Tuning a nanobody against a DUF1652 protein

The target is a DUF1652 domain-containing protein from Pseudomonas fluorescens.

Target sequence: MFLSALELRNIVESSFLPKRCQCTLSPDLLMTVKVYSDGETDQVDLLKTGIDAKSLNGCREINDLIATLRSDMQDRASIQTLHPDRQAL

Starting nanobody, numbered sequentially along the chain: QVQLQESGGGLVQPGGSLRLSCSASGSIYRVINMGWYRQALGKQRELVANINLVGYPRYIDSVKGRFTISRDNAKNMVYLQMNSLKPEDTAVYFCNAVVLLSRYDGNPYQYWGQGTQVTVSS

Nothing here comes from measurement; every structure and outcome is a computed prediction.

1. Q: The binder's N52, in CDR2, rests against target I11. How would N52F change engagement with the target? A: It is predicted to weaken engagement greatly, and no reliable binding pose emerges. A rigid ring may not fit where the small amide sits. The starting sequence remains the working design.

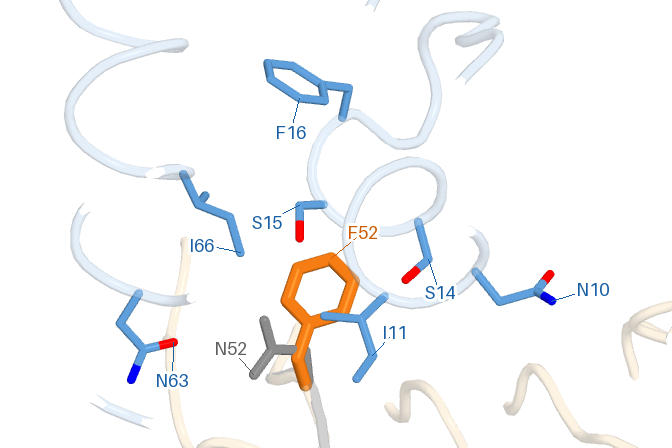
N52F overlaid on the earlier pose near target I11, S14 and N63, with the old side chain gray, the new one orange and target residues blue. Dashes in these pictures mark polar contacts in a single prediction; only those that persist from model to model count as bonds in the text.

2. Q: The binder's N33, in CDR1, touches target S14, and its N52 touches target I11. How would you rate N33L+N52M? A: Neutral, most likely, but the modelled binder docks differently. L33 now meets target E7, and M52 meets target L6, E7 and N10. The two nonpolar side chains seem to favor another arrangement without improving on the first. Neither mutation is kept.

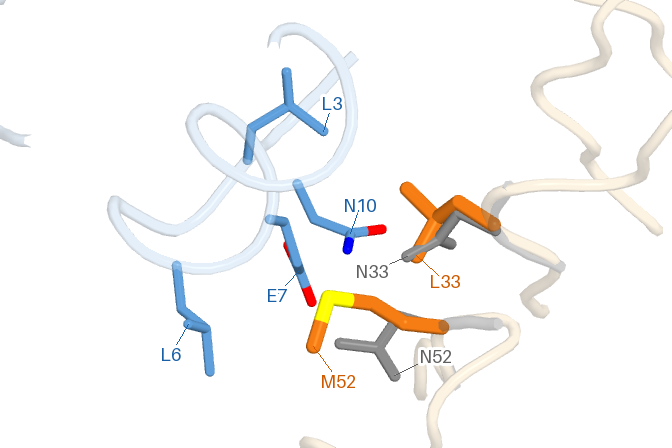
N33L+N52M near target L6, E7 and N10, with the earlier binder superimposed.

3. Q: Should N33H+N52E, at the same two positions facing target S14 and I11, be considered a gain-of-binding mutant? A: No, it is predicted to lose much binding, and the model cannot place it with confidence. A charge beside the target's nonpolar I11 could be costly, though the histidine may share the blame. Both mutations are dropped.

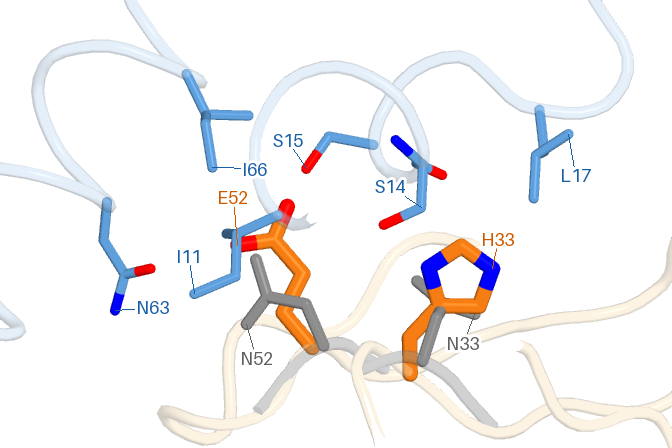
N33H+N52E overlaid on the earlier pose near target I11, S14 and N63.

4. Q: The binder's V54, in CDR2, contacts target I11, C59 and I62 and makes a backbone hydrogen bond to target N63. Its P108, in CDR3, touches target N10. How would V54F+P108R change engagement? A: It is predicted to strengthen engagement, and this mutant becomes the working design. F54 gives up the backbone bond but reaches target M1 and L3, covering more of a hydrophobic patch. R108 hydrogen-bonds to target N10 and forms a salt bridge with target E13. Binder N52 also shifts from target I11 to a hydrogen bond with target N63. Either mutation, or both, could account for the gain.

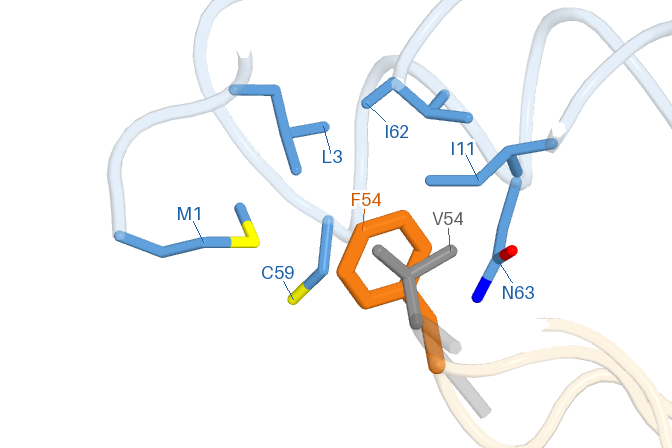
V54F among target M1, L3, I11, C59 and I62.

5. Q: The binder's F54 lies against target M1, L3, I11, C59 and I62. How would you rate F54W? A: Neutral, most likely, in the model. Tryptophan keeps all those neighbors except M1. The patch appears to accept a larger aromatic ring without rewarding it, so F54 stays.

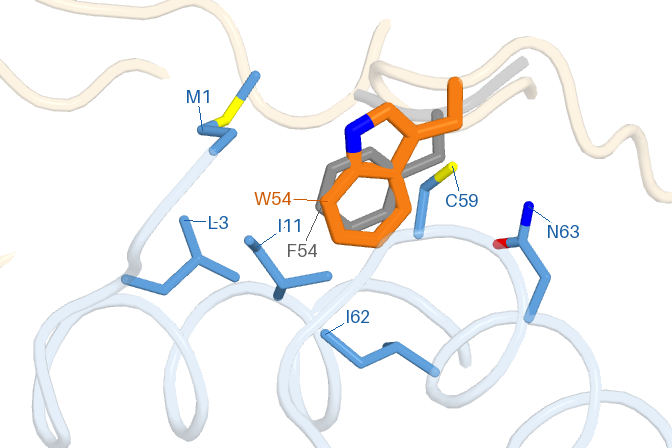
F54W near target L3, I11, C59 and I62.

6. Q: Near F54 and its hydrophobic patch, the binder's Y56 spans target N63, I66, A67 and R70. Should F54I+Y56V be considered a gain-of-binding mutant? A: No, a large loss is predicted. I54 reaches only target C59 and I62, and V56 only target N63. Two short, branched side chains probably leave too much surface uncovered, though their separate costs are unknown. Both rings are retained.

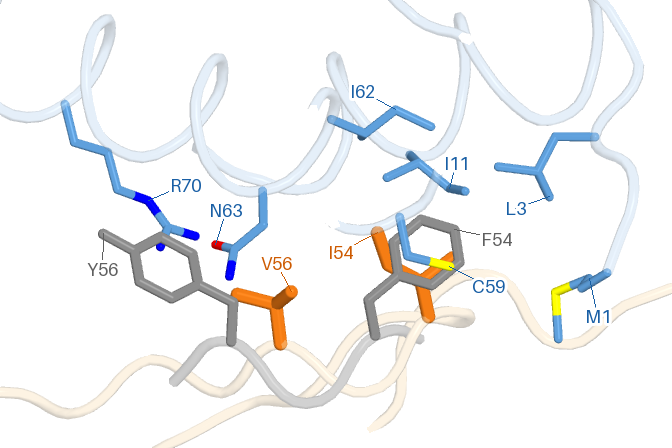
F54I+Y56V near target C59, I62, N63 and R70.

7. Q: The binder's L101, in CDR3, has no lasting contact with the target, while its F54 covers the hydrophobic patch. How would F54V+L101E change engagement? A: It is predicted to weaken engagement sharply. V54 loses target M1 and L3, and E101 finds no partner. Lost nonpolar contact is the visible explanation, but the added charge could also matter. The working design stands.

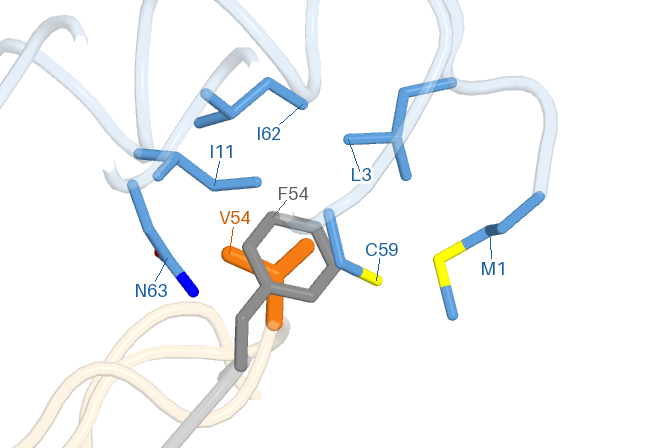
F54V near target M1, L3, I11, C59 and I62.

8. Q: The binder's R58, in CDR2, hydrogen-bonds to the backbone of target L17 and lies against the similarly charged target R70. How would you rate F54V+R58T, which also replaces the ring on the hydrophobic patch? A: Very harmful, most likely. In the model, V54 again falls short of target M1 and L3, and T58 only grazes target S15 and R70. The valine shared with the previous mutant is the natural suspect, although it is not isolated. Neither mutation is carried forward.

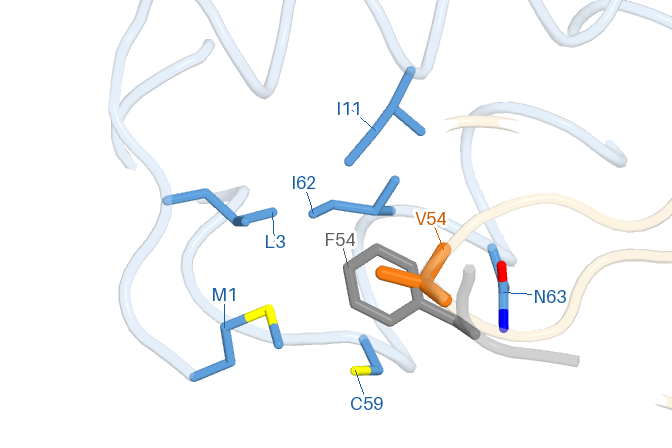
F54V beside target I11, C59, I62 and N63.

9. Q: In the working design, the binder's N33 only brushes target S14. Should N33L alone be considered a gain-of-binding mutant? A: Yes, it is predicted to gain binding, and it joins the working design. L33 settles against target S14, while binder L53 regains target I11 and binder F54 adds target N63. Leucine probably fits this spot more snugly and, unlike an amide, sheds its water cheaply. Its earlier neutral showing came alongside N52M, in another pose.

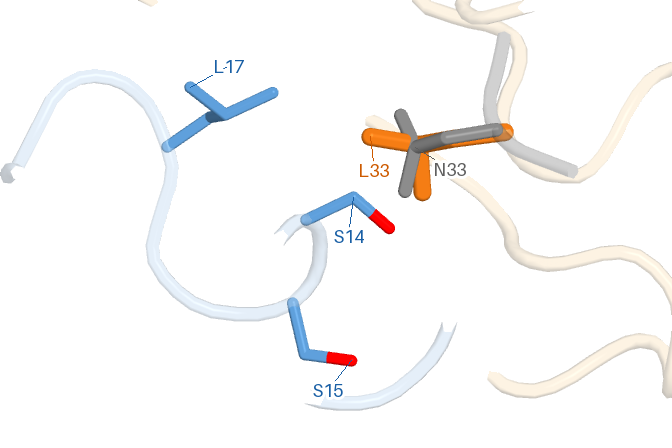
N33L near target S14, S15 and L17.

10. Q: The binder's I32, in CDR1, nestles against target N10 and I11. How would I32Q change engagement? A: It is predicted to weaken engagement severely. Q32 merely skims target N10, I11 and S14, and binder L33 slips from target S14 to L17. A flexible polar side chain seems a poor substitute for compact hydrophobic contact with this helix. I32 stays.

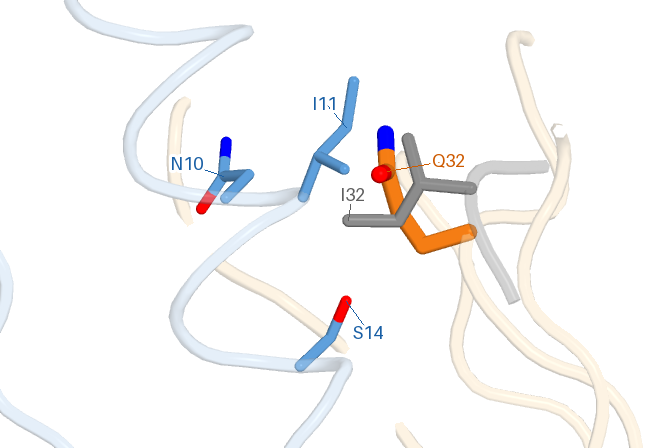
I32Q near target N10, I11 and S14.

11. Q: The binder's R108 hydrogen-bonds to target N10 and forms a salt bridge with target E13. How would you rate R108E? A: Very harmful, most likely, with no dependable pose predicted. Reversing the charge would replace attraction to target E13 with repulsion, a plausible cause. The working design keeps R108.

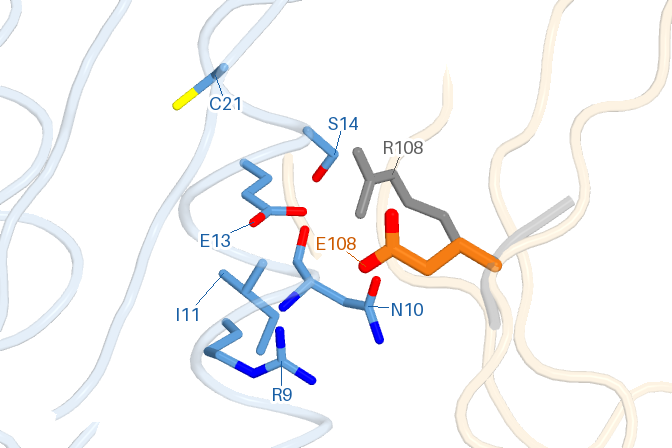
R108E overlaid on the earlier pose near target R9, N10 and E13.

12. Q: The binder's F54 now touches target L3, I11, C59, I62 and N63. Should F54L be considered a gain-of-binding mutant? A: No, it is predicted to lose binding. L54 keeps the same neighbors, meeting target N63 through a backbone hydrogen bond, but binder Y56 loses target R70 and binder G106 loses its bond to target N10. A broad ring may fill the patch better than leucine, even when both reach the same residues. F54 remains.

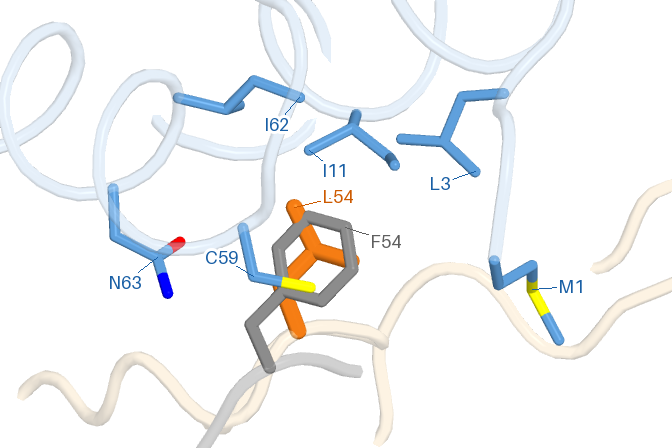
F54L among target L3, I11, C59, I62 and N63.

13. Q: The binder's L33 sits on target S14, and its F54 on the hydrophobic patch. How would L33Q+F54L change engagement? A: It is predicted to weaken engagement greatly, and the mutant is set aside. Q33 keeps touching target S14 and hydrogen-bonds to its backbone, while L54 still spans the patch. The drop exceeds that of F54L alone, suggesting that the new bond does not repay the loss of a nonpolar side chain at 33.

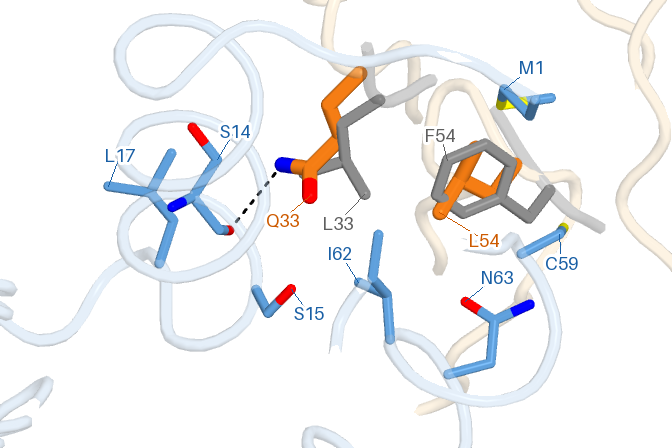
L33Q+F54L near target S14, C59, I62 and N63.

14. Q: The binder's R58 still bonds to the backbone of target L17 and lies close to target R70, while its L101 has no regular partner. How would you rate R58T+L101H? A: Beneficial, most likely, and on this prediction both mutations enter the working design. T58 gives up the L17 bond but still touches target R70, now without charge repulsion. That relief may explain the gain, though H101, which makes no consistent contact, could contribute indirectly. The earlier loss with R58T thus points more toward its companion, F54V.

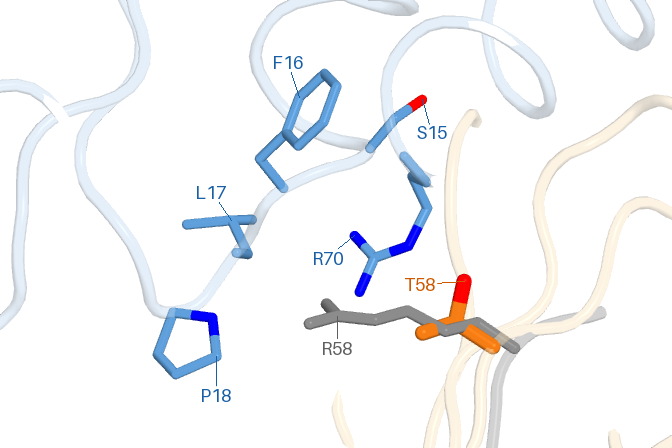
R58T near target S15, L17, P18 and R70.

15. Q: The binder's L33 contacts target S14, and its R108 engages target N10 and E13. Should L33N+R108P, restoring both starting residues, be considered a gain-of-binding mutant? A: No, a large loss is predicted. N33 still touches target S14 and P108 target N10, but the hydrogen bond and salt bridge from 108 vanish. Binder L53 also loses target I11. Both reversions probably cost something, and neither is kept.

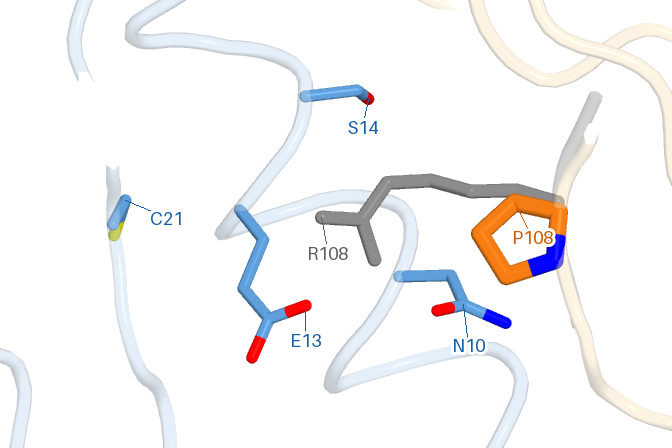
R108P near target N10, E13 and S14.

16. Q: The binder's L100, in CDR3, lies against target E7 and N10, and its L33 against target S14. How would L33N+L100V change engagement? A: It is predicted to weaken engagement considerably. N33 hydrogen-bonds to the backbone of target S14, while the shorter V100 hardly reaches target N10. Again a polar bond at 33 appears not to make up for lost nonpolar contact, though the two effects cannot be separated. Both leucines stay.

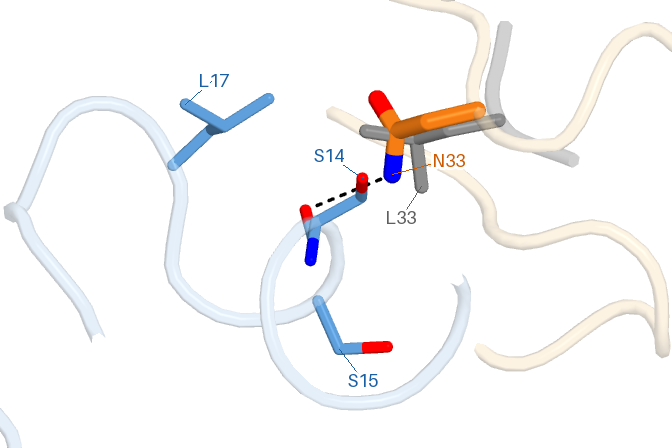
L33N near target S14, S15 and L17.

17. Q: The binder's R30, in CDR1, forms a salt bridge with target E7. How would you rate R30S? A: Neutral, most likely, even though the modelled S30 holds no contact with the target. The bridge may be exposed enough that water replaces it at little cost. The working design is unchanged.

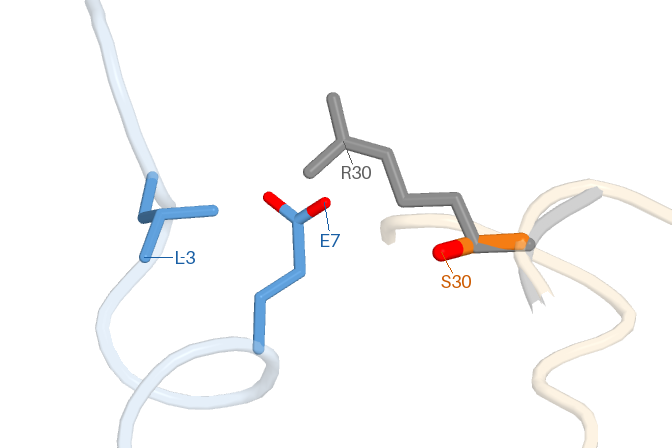
R30S near target L3 and E7.

18. Q: The binder's Y29, in CDR1, leans on target E7 and hydrogen-bonds to it. Should Y29W be considered a gain-of-binding mutant? A: No, the predicted effect is neutral. W29 keeps a hydrogen bond to target E7 but lies less closely against it. Either aromatic donor seems adequate, and Y29 is retained.

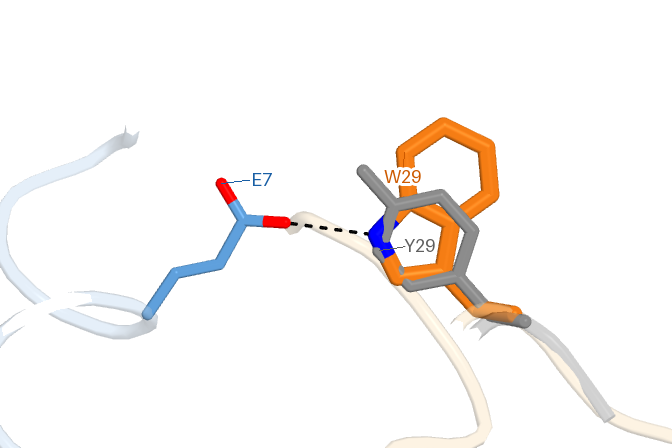
Y29W beside target E7.

19. Q: The binder's F54 contacts target F2, L3, I11, C59 and I62, while its R103, in CDR3, lightly touches target S4 and E7. How would F54V+R103E change engagement? A: It is predicted to weaken engagement greatly, so neither mutation is kept. V54 loses target F2 and L3, and E103 just grazes target L6. Shrinking 54 again looks costly, though a negative charge near target E7 may add to the damage.

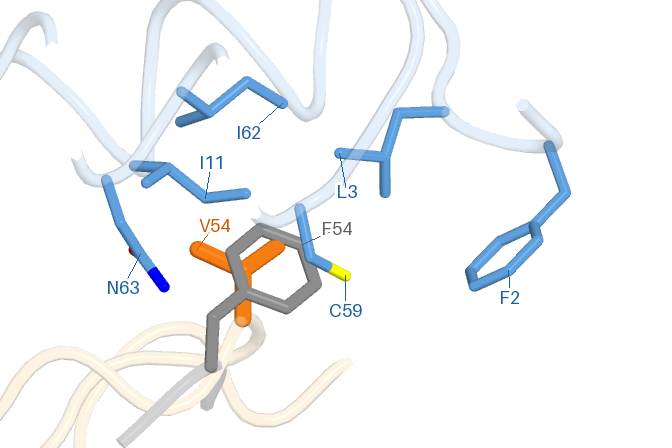
F54V near target F2, L3, I11, C59 and I62.

The best design overall is mutant 14, carrying N33L+V54F+R58T+L101H+P108R. It is predicted to bind far better than the starting nanobody, with a confidently modelled interface.

Final sequence: QVQLQESGGGLVQPGGSLRLSCSASGSIYRVILMGWYRQALGKQRELVANINLFGYPTYIDSVKGRFTISRDNAKNMVYLQMNSLKPEDTAVYFCNAVVLHSRYDGNRYQYWGQGTQVTVSS

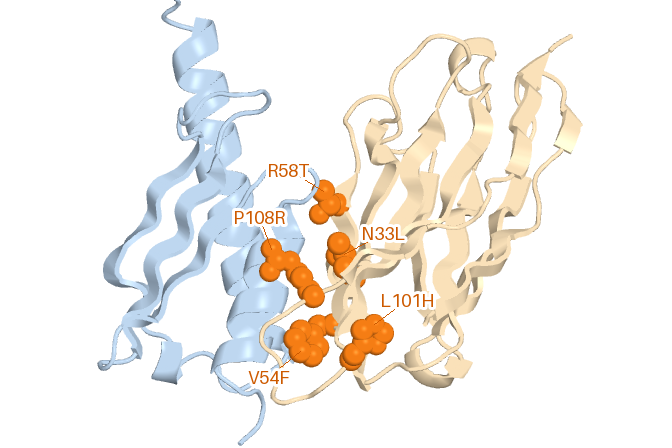
The final complex, with the target pale blue, the binder pale orange and side chains that differ from the start as orange spheres.

For this target, the predictions favor an aromatic residue at binder position 54, phenylalanine or tryptophan, covering target L3, I11, C59 and I62. They favor nonpolar I32 and L33 against the target helix bearing N10, I11 and S14, and arginine at binder 108 facing target N10 and E13. A small, neutral residue at binder 58 appears to suit target R70. Binder Y56 and L100 look worth keeping, although these three positions were changed only in paired mutations. Binder positions 29 and 30, facing target E7, are more forgiving.

The predictions argue against smaller aliphatic side chains at binder 54, polar replacements at 32 or 33 even when they offer a hydrogen bond, and a negative charge at 108. At binder 52 they favor keeping asparagine, since every mutant with a larger residue there either docked differently or had no reliable pose.